Antibody variants against an Mth938-like domain-containing protein

The surface this antibody covers on its target, an Mth938-like domain-containing protein, is made of strands, helices and adjoining loops, and it mixes hydrophobic side chains with charged ones. The binder is an Fv, a pair of heavy-chain and light-chain variable domains. All structures and effects described here come from comparing computed models of the complex, and none was measured.

Target sequence: MIDSYRFGRIVIDGEEYTSDVIVYQDRVDGGWWRREGHTLRKEDLKDVLEGSPRLLIIGTGAYGRMKVPDETRRFIESRGIELQILKTGEACEAYNRLPDKEGAVAALHLTC

Starting Fv: VH: QVQLQESGPGLVKPSQTLSLTCSFSGFGNRIRFGILGWIRQPSGKGLEWLAYIYNPRNIEYNPSLKSRLTISKDTSKNQVSLKITSVTAADTAVYFCARELLFSLNYWGQGTLVTVSS VL: DIQMTQSTSSLSASVGDRVTITCRASQRIDNKLAWYQQKPGKAVKLLIYYASNLRSGVPSRFSGSGSGTDYTLTISSLQQEDFATYFCQQFEGYPVTFGQGTKLEIK

Folding the sequences together gives this model.
């Protein structure tokens, strides 16, 4: 359960994170980083994709400034993963609205 | 490949019960992340939402029609069904099955016409 | 109930035109709005979700904007295949409601 989000800060199950996060149904990875800070590449999602999620929600930052290139999008979708790309505030609402979070993962950029 | 397909009676007489079925395929386990529903469109008019179902304990009906609607889901058959009781000519419409995920209806069937006529 | 109003029921335009279709909600919906394209005999297609996010596979000439109660779908350079009826829909609350539609016709 994502309790709150604002620029640079997210609270999940009562714990605060100030770096980018990946949210799994049963745990949070609070140390998510990308080689190119404003561009998401498939290599930045290695651990996510090895888990074979069925739904991946990508939060592109408070202002939506993180780019998700077509190559990355097609790679994710080619593995049978349903993909949703939203600003991070919207991504948090979407994740919380899911009736069942099994197989769902949210990769959230917290700043720009 | 995701597909939704509506099946209905075509013609129904007034006062009868209208039964509709939506068959869904190509979702695999992804269906668990979304809501299935019914929307209708009378000829030359706008779209009217009828009902959503995720599971038997999570159902929403259009309040203006709630007393006449029953939605159900049979996951073993990959089907969602809608019944509308006591139909009148006002129930004549194209009926669409659709899937809602994350603030949008991202997959729709092609629709099935139902005419209520004596 | 949240009423969605598309004040224009029909627009005539030519290929290459910039077209704007508007949608107004009777109360704030906080970007919980989608845009759809409907052609006769075809499945309805989602174009824009959460007010401004383009669905994968939808041409980049489509865009959505707005906030609060006022929302806009824009087609930057109209193509032959874009002649259709366009609907907005809100997801802020139940019952889910749609705009009346705007039919876009060839001039």
């Amino acid at each position: 359960m994502i309790d709150s989000y604002r620029f640079g800060r997210i609270v999940i199950d009562g714990e605060e994170y100030t770096s980018d996060v990946i949210v799994y149904q049963d745990r949070v990875d609070g140390g998510w980083w990308r080689r190119e800070g404003h561009t998401l590449r498939k290599e930045d999602l290695k651990d996510v994709l090895e888990g074979s999620p069925r739904l991946l929600i990508i939060g592109t930052g408070a202002y939506g400034r993180m780019k998700v290139p077509d190559e990355t999008r097609r790679f994710i979708e080619s593995r049978g993963i349903e993909l949703q790309i939203l600003k991070t505030g919207e991504a948090c609402e979407a994740y919380n609205r899911l009736p069942d979070k099994e197989g769902a993962v949210a990769a959230l950029h917290l700043t720009c | 490949q995701v597909q939704l397909q509506e099946s209905g009676p075509g013609l129904v007489k007034p006062s009868q019960t209208l039964s509709l079925t939506c068959s869904f395929s190509g979702f695999g386990n992804r269906i668990r992340f979304g809501i299935l529903g019914w929307i209708r469109q009378p000829s030359g008019k706008g779209l009217e939402w009828l009902a959503y179902i995720y599971n038997p304990r999570n159902i929403e009906y259009n309040p203006s029609l709630k007393s006449r609607l029953t939605i159900s889901k049979d996951t073993s058959k990959n089907q969602v069904s809608l019944k509308i009781t006591s139909v009148t000519a006002a129930d004549t419409a194209v009926y669409f099955c659709a899937r809602e995920l994350l603030f949008s209806l991202n997959y729709w069937g092609q629709g099935t016409l139902v005419t209520v006529s004596s | 109930d949240i009423q969605m109003t598309q004040s224009t029921s029909s627009l005539s335009a030519s290929v290459g035109d910039r077209v704007t279709i508007t949608c107004r909600a009777s109360q704030r919906i906080d970007n919980k709005l989608a845009w759809y394209q409907q052609k006769p005999g075809k499945a309805v297609k989602l174009l824009i979700y959460y007010a401004s996010n383009l669905r994968s596979g939808v041409p980049s000439r489509f865009s959505g904007s707005g906030s609060g109660t006022d929302y806009t779908l824009t087609i930057s350079s109209l193509q032959q295949e874009d002649f259709a009826t366009y609907f907005c829909q809100q997801f802020e609350g139940y019952p889910v409601t749609f705009g009346q539609g705007t039919k876009l016709e060839i001039k």

Residues are numbered sequentially along each chain, without an antibody numbering scheme. Each variant is made from and compared with the reference, the best design so far, which is initially the starting Fv.

1. What happens on changing light-chain Asn31, which only grazes target Glu90, to Ser? The ranking is about the same, and the reference stays. Serine makes no steady contact with the target, suggesting that this peripheral position contributes little.

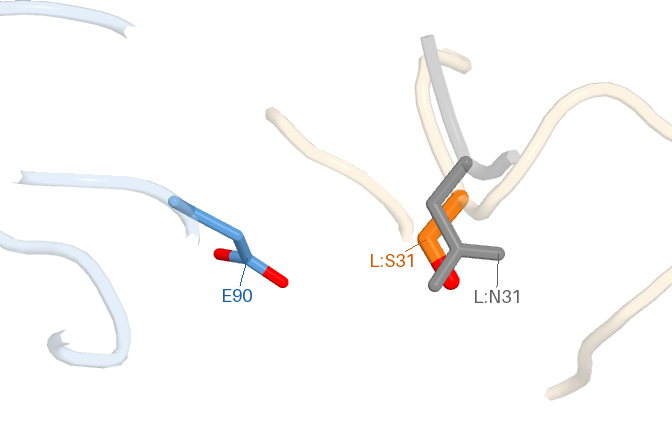
Light-chain Asn31 to Ser near target Glu90, with the old side chain in gray, the new one in orange and the target residue in blue. Only one of the repeated predictions is pictured each time, with dashes for its possible hydrogen bonds; the text follows the consensus of the predictions, so the two can differ.

2. How does a variant fare with heavy-chain Leu101 to Tyr, heavy-chain Leu102 to Ser and light-chain Tyr49 to Met? Leu101 rests on target Glu82, and Leu102 on target Ile57, Gln84 and Ala94, while Tyr49 touches target Leu86 and hydrogen-bonds to the backbone of target Ile85. The variant ranks lower and is set aside. Its placement on the target is uncertain, but a smaller, polar side chain at 102 and the missing hydroxyl at 49 are plausible costs.

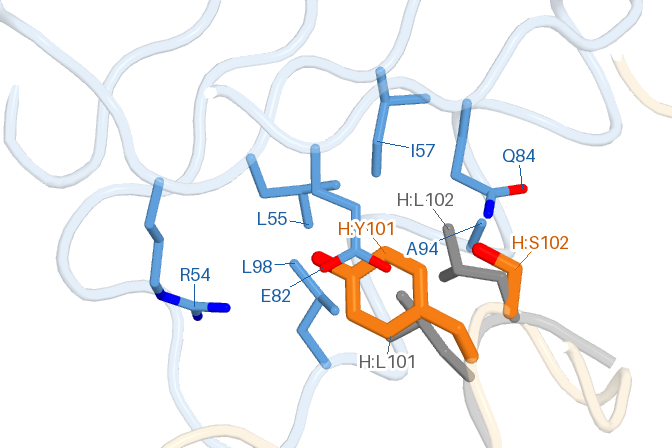
Heavy-chain Leu101 to Tyr and Leu102 to Ser, with target Ile57, Glu82, Gln84 and Ala94.

3. What if light-chain Lys32, which forms a salt bridge with target Glu93, changes to Gly? This substitution is expected to hurt and is not kept. No reliable arrangement of the complex emerges, but glycine cannot form the bridge, so the charge pair probably matters.

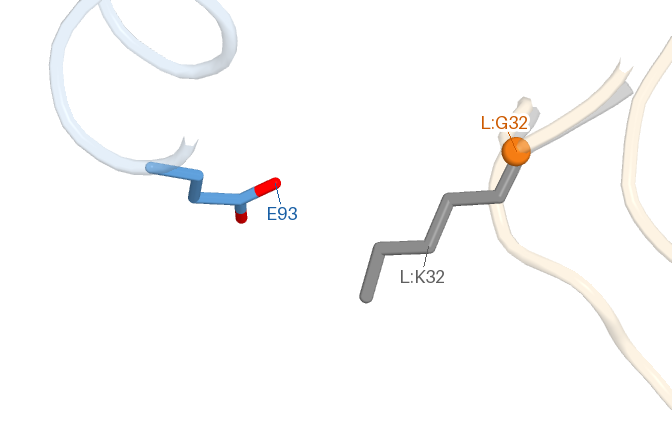
Light-chain Lys32 to Gly beside target Glu93.

4. What does heavy-chain Leu102 to Tyr do, where leucine fits against target Ile57, Gln84 and Ala94? The variant is predicted to bind far worse and is dropped. Its contacts are uncertain, though a large ring with a polar tip likely fits poorly in this mostly hydrophobic spot.

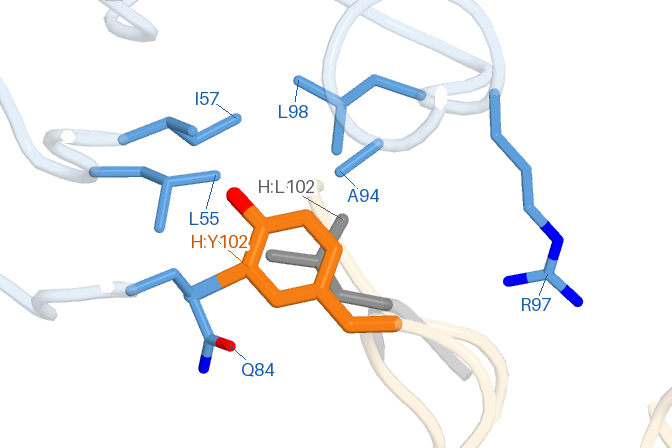
Heavy-chain Leu102 to Tyr among target Ile57, Gln84, Ala94 and Leu98.

5. What follows from the heavy-chain substitutions Arg30 to Asn, Phe33 to Tyr and Tyr54 to Phe? Arg30 touches target Glu82, Phe33 covers a target patch including Arg54, Leu55, Leu98 and Glu102, and Tyr54 lies on target Pro99. Predicted binding hardly changes, so the reference stands. Asn30 loses contact, Tyr33 hydrogen-bonds to target Glu102, and Phe54 meets target Pro99 and Asp100. Keeping both rings may let gains and losses balance.

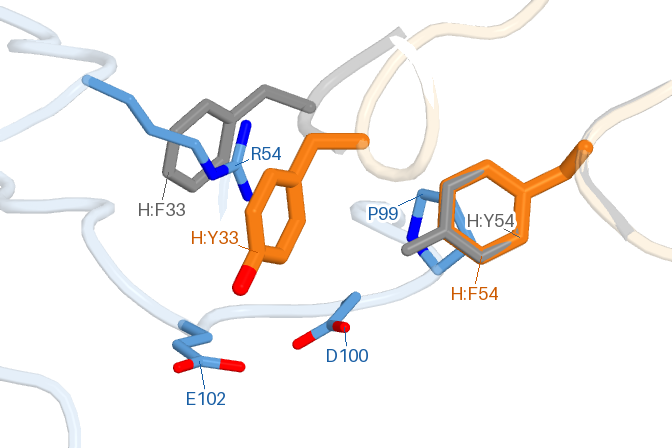
Heavy-chain Phe33 to Tyr and Tyr54 to Phe near target Arg54, Pro99, Asp100 and Glu102, with the old binder laid onto the new pose.

6. What about heavy-chain Phe33 to Arg, heavy-chain Phe103 to Gln and light-chain Tyr49 to Arg? Phe33 covers the patch around target Arg54, Phe103 lies against target Glu93, Ala94 and Arg97, and Tyr49 meets target Ile85 and Leu86. The combination ranks far lower and is discarded. It has no dependable modelled position, but trading three rings for polar side chains may remove packing and bring positive charge near target Arg54.

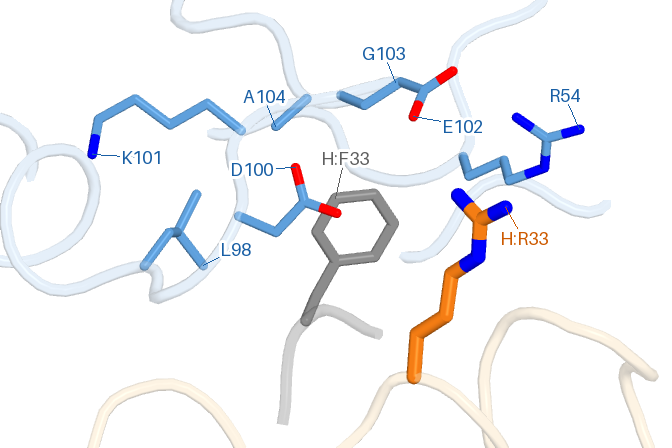
Heavy-chain Phe33 to Arg near target Arg54, Leu98 and Glu102, with the variant laid onto the earlier design's pose.

7. What comes of heavy-chain Gly34 to Ser with light-chain Asn31 to Ser and Asn53 to Ser? Gly34 has no steady target contact, Asn31 grazes target Glu90, and Asn53 brushes target Ile85, Leu86 and Glu90. The set is expected to help, and all three substitutions enter the reference. Ser53 hydrogen-bonds to the backbone of target Ile85, while the other serines gain no contacts. Elsewhere, heavy-chain Leu101 now reaches target Leu55 and Gln84. A short hydroxyl side chain may suit the strand's available backbone, although no variant tests Ser53 alone.

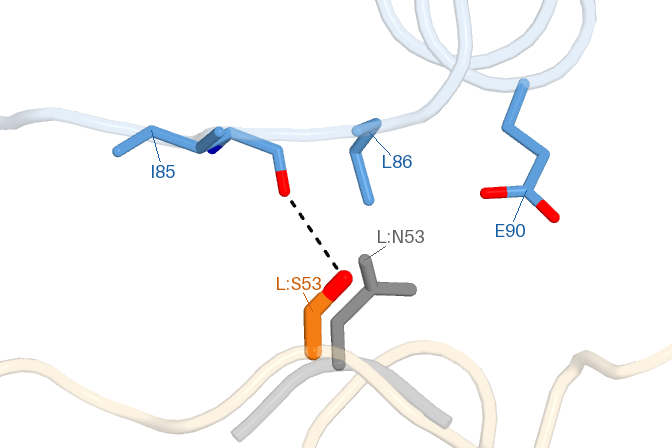
Light-chain Asn53 to Ser beside target Ile85, Leu86 and Glu90.

8. How does this reference respond to heavy-chain Tyr54 to Arg, heavy-chain Leu101 to Thr and light-chain Tyr49 to Thr? Tyr54 touches target Pro99 and Asp100, Leu101 touches target Leu55, Glu82 and Gln84, and Tyr49 runs along target Gln84, Ile85 and Leu86. Predicted binding is far worse, and none is kept. The new contacts cannot be read reliably, but the threonines may be too short to cover the strands.

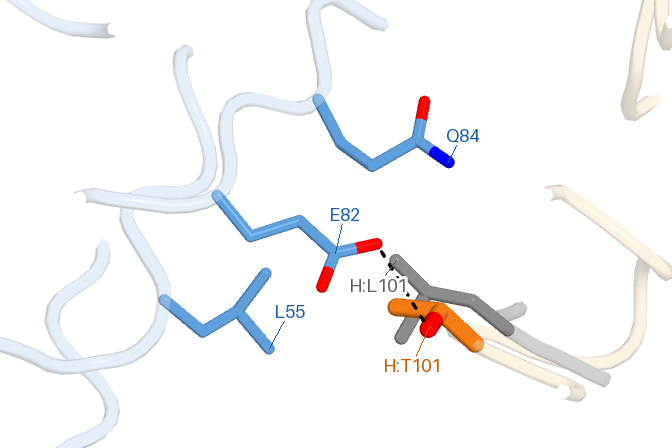
Heavy-chain Leu101 to Thr with target Leu55, Glu82 and Gln84.

9. What happens when heavy-chain Phe103, now resting only on target Arg97, changes to Gly? The variant ranks far higher and becomes the reference. Glycine scarcely reaches that arginine, but the backbone of light-chain Phe91 gains a hydrogen bond to it, and heavy-chain Ile35 meets target Pro99. The ring probably crowded this area, so that removing it lets both chains settle against the target.

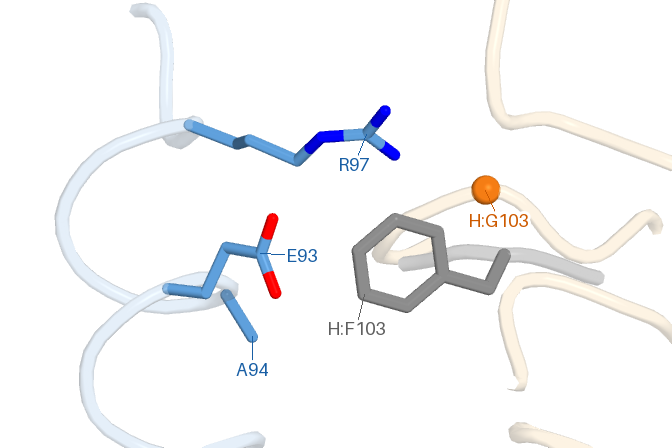
Heavy-chain Phe103 to Gly facing target Glu93, Ala94 and Arg97.

10. What is the effect of light-chain Phe91 to Arg, at a residue whose backbone hydrogen-bonds to target Arg97? It ranks about level, leaving the reference unchanged. The bond survives, as it needs no particular side chain. Arg91 and light-chain Lys32 now lie close to the like charge of target Arg97, a cost perhaps offset by a new hydrogen bond from light-chain Ser56 to target Arg73.

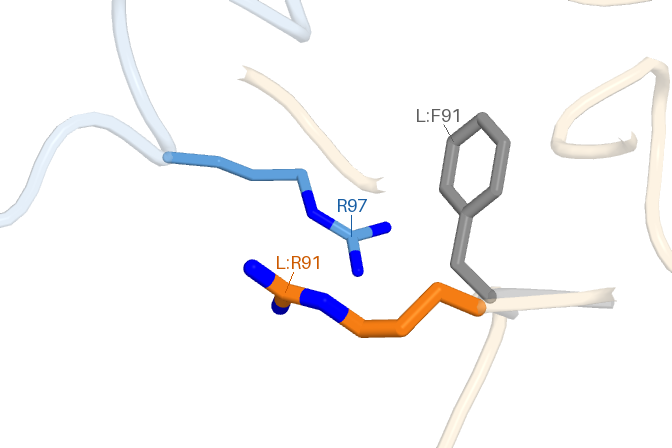
Light-chain Phe91 to Arg beside target Arg97.

11. Where does a variant rank with heavy-chain Phe33 to Gln, heavy-chain Tyr54 to His and light-chain Ser56 to Asn? Phe33 lies against target Arg54, Asp100 and Glu102, Tyr54 touches target Pro99 and hydrogen-bonds to target Asp100, and Ser56 hydrogen-bonds to target Glu77. It ranks lower and is not carried forward. Asn56 retains its bond, while His54 keeps only the proline contact. Gln33 touches target Arg54 and bonds to the backbone of target Glu102. Reduced aromatic packing and the lost bond to the aspartate may share responsibility.

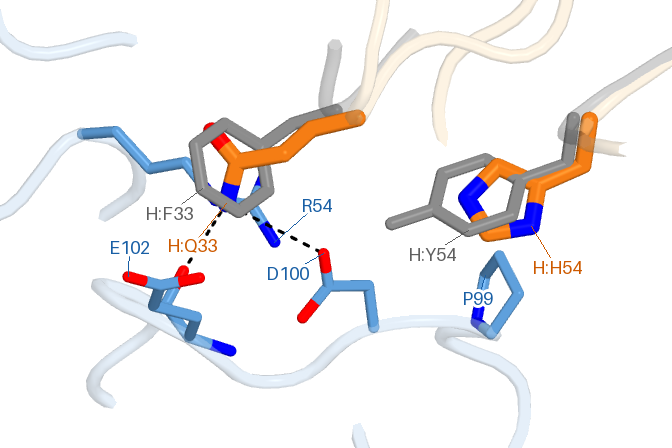
Heavy-chain Phe33 to Gln and Tyr54 to His with target Arg54, Pro99, Asp100 and Glu102.

12. What do heavy-chain Phe33 to Tyr, heavy-chain Leu102 to Ile and light-chain Glu92 to Asp do together? Phe33 meets target Arg54, Asp100 and Glu102, Leu102 sits among target Ile57, Gln84, Ala94 and Leu98, and Glu92 has no steady partner. They are expected to make little difference, and the reference holds. Ile102 keeps the leucine's partners, Tyr33 stays on target Arg54 and Glu102, and Asp92 remains unengaged. Each substitution preserves its side chain's character, which likely explains the tolerance.

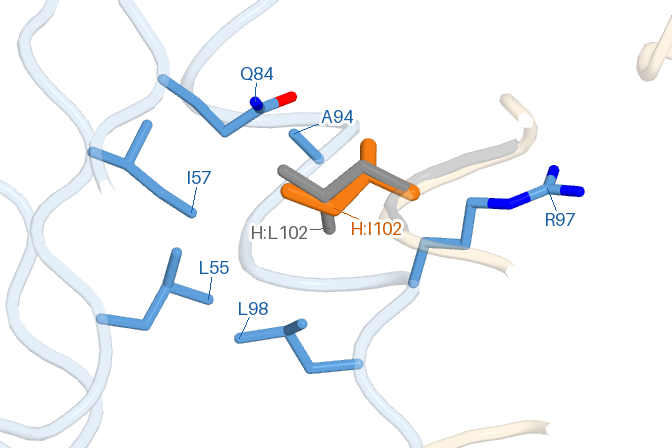
Heavy-chain Leu102 to Ile among target Ile57, Gln84, Ala94 and Leu98.

13. What results from heavy-chain Arg32 to Asn, heavy-chain Tyr54 to Arg and light-chain Phe91 to Asp? Arg32 forms a salt bridge with target Glu102, Tyr54 engages target Pro99 and Asp100, and the Phe91 backbone bonds to target Arg97. The variant is predicted to bind far worse and is dropped. Arg54 forms a salt bridge with target Asp100, as does Asp91 with target Arg97, but Asn32 loses contact and heavy-chain Ile35 leaves target Pro99. The new charge pairs apparently cannot repay what is lost.

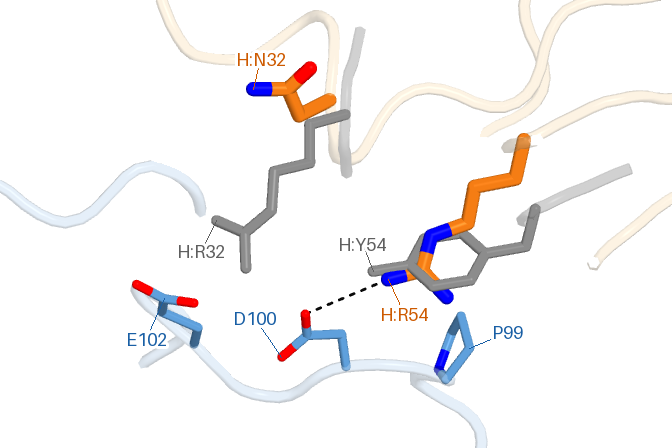
Heavy-chain Tyr54 to Arg and Arg32 to Asn near target Pro99, Asp100 and Glu102.

14. How does light-chain Tyr50 to Leu fare, where the ring spans target Leu86, Glu90 and Ala94? It is expected to hurt greatly, so tyrosine stays. Leucine touches target Leu86 and Glu90 but misses Ala94, and heavy-chain Leu102 and Arg30 lose target Ile57 and Glu82, respectively. The broad ring seems to bridge strand and helix in a way that also steadies the heavy chain.

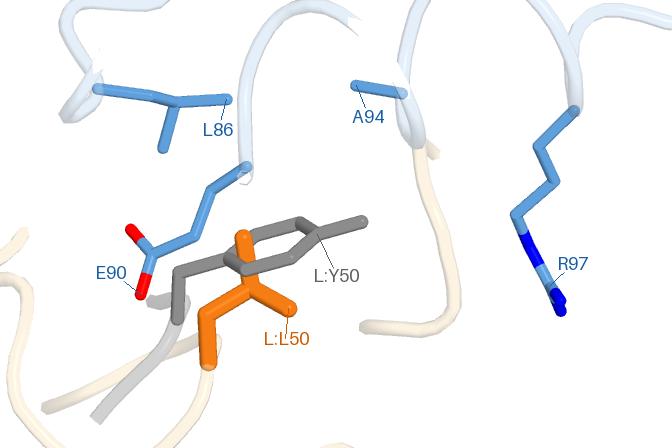
Light-chain Tyr50 to Leu against target Leu86, Glu90 and Ala94.

15. And how does light-chain Tyr50 to Arg fare, starting from the same ring contacts? This variant ranks lower and is set aside. Arginine keeps target Leu86 and Glu90 and adds a salt bridge with target Glu93, yet it too misses target Ala94. Hydrogen bonds to target Arg97 and Asp100 disappear elsewhere. A complementary charge seems unable to replace the ring's shape.

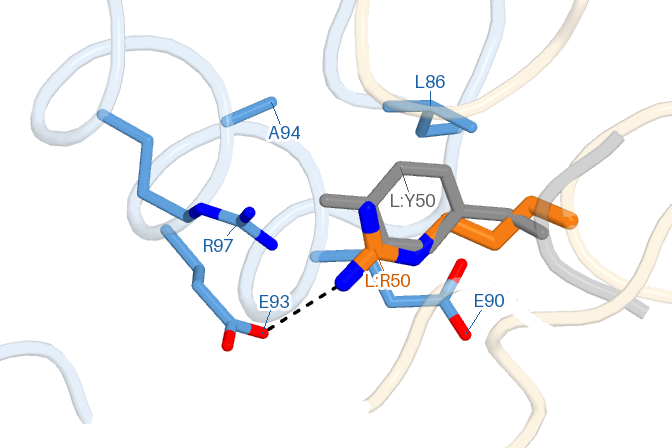
Light-chain Tyr50 to Arg with target Leu86, Glu90, Glu93 and Ala94.

16. What if heavy-chain Leu101 to Arg is combined with light-chain Tyr49 to Arg and Leu54 to Arg? Leu101 rests on target Leu55 and Gln84, Tyr49 follows target Gln84 through Leu86, and Leu54 just reaches target Arg73. The ranking is far lower, and the reference is retained. The modelled placement is unreliable, but putting charges against the target's strand leucines is probably costly.

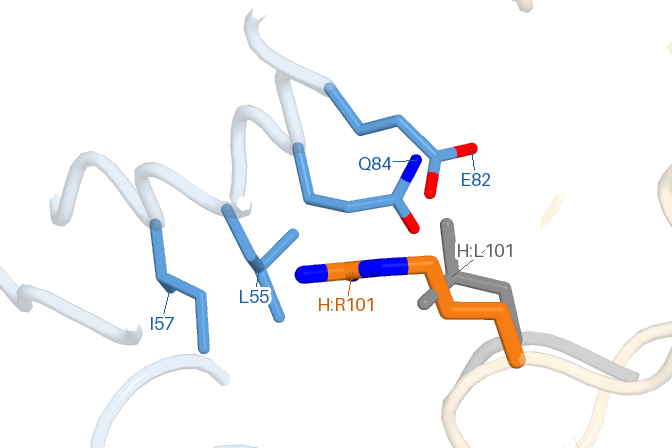
Heavy-chain Leu101 to Arg near target Leu55, Ile57, Glu82 and Gln84, with the variant laid onto the earlier design's pose.

17. What is the outcome of heavy-chain Arg32 to Thr, heavy-chain Phe33 to Ile and light-chain Phe91 to Tyr? Arg32 pairs with target Glu102, Phe33 covers target Arg54, Asp100 and Glu102, and the Phe91 backbone bonds to target Arg97. Binding is predicted to be far worse, and none is adopted. Thr32 and Tyr91 make no steady contact, and Ile33 retains only target Arg54. Losing a salt bridge, ring packing and a hydrogen bond together likely accounts for the fall.

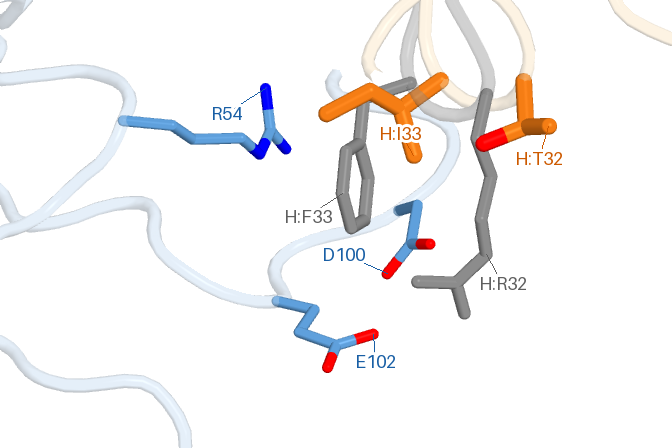
Heavy-chain Phe33 to Ile and Arg32 to Thr near target Arg54, Asp100 and Glu102.

The best design overall is variant 9, which has a confidently modelled interface and is predicted to bind far better than the start. It carries heavy-chain Gly34 to Ser and Phe103 to Gly, with light-chain Asn31 to Ser and Asn53 to Ser.

Its sequence: VH: QVQLQESGPGLVKPSQTLSLTCSFSGFGNRIRFSILGWIRQPSGKGLEWLAYIYNPRNIEYNPSLKSRLTISKDTSKNQVSLKITSVTAADTAVYFCARELLGSLNYWGQGTLVTVSS VL: DIQMTQSTSSLSASVGDRVTITCRASQRIDSKLAWYQQKPGKAVKLLIYYASSLRSGVPSRFSGSGSGTDYTLTISSLQQEDFATYFCQQFEGYPVTFGQGTKLEIK

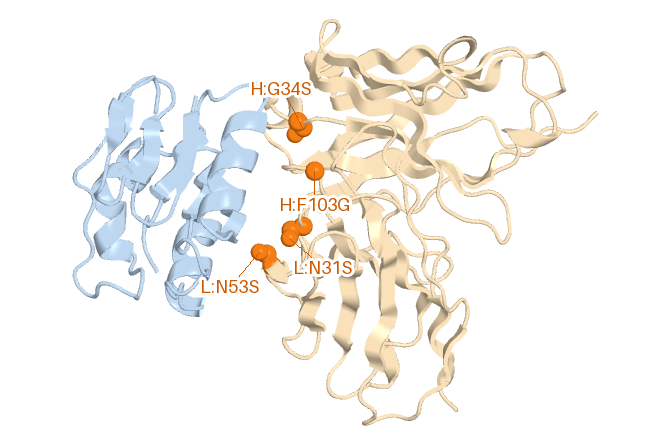
The whole final complex, with the target in pale blue, the binder in pale orange and the side chains that differ from the start as orange spheres.

What does this target want from a binder? The predictions favor aliphatic side chains at heavy-chain 101 and 102 over target Leu55, Ile57 and Ala94, with leucine at both or isoleucine at 102. They favor tyrosine at light-chain 50 across strand and helix, and glycine at heavy-chain 103, apparently to leave room around target Arg97. Light-chain Tyr49 and Ser53 supply hydrogen bonds to the backbone of target Ile85.

Around this center, the favored designs pair light-chain Lys32 with target Glu93 and heavy-chain Arg32 with target Glu102, and keep phenylalanine or tyrosine at heavy-chain 33 and 54 against the target's loops. The evidence is firmest for heavy-chain 102 and 103 and light-chain 32 and 50, each of which was changed alone. The predictions argue against bulky rings at heavy-chain 102 or 103, charged or short polar side chains over the hydrophobic strands, and giving up a well-seated ring to gain a salt bridge.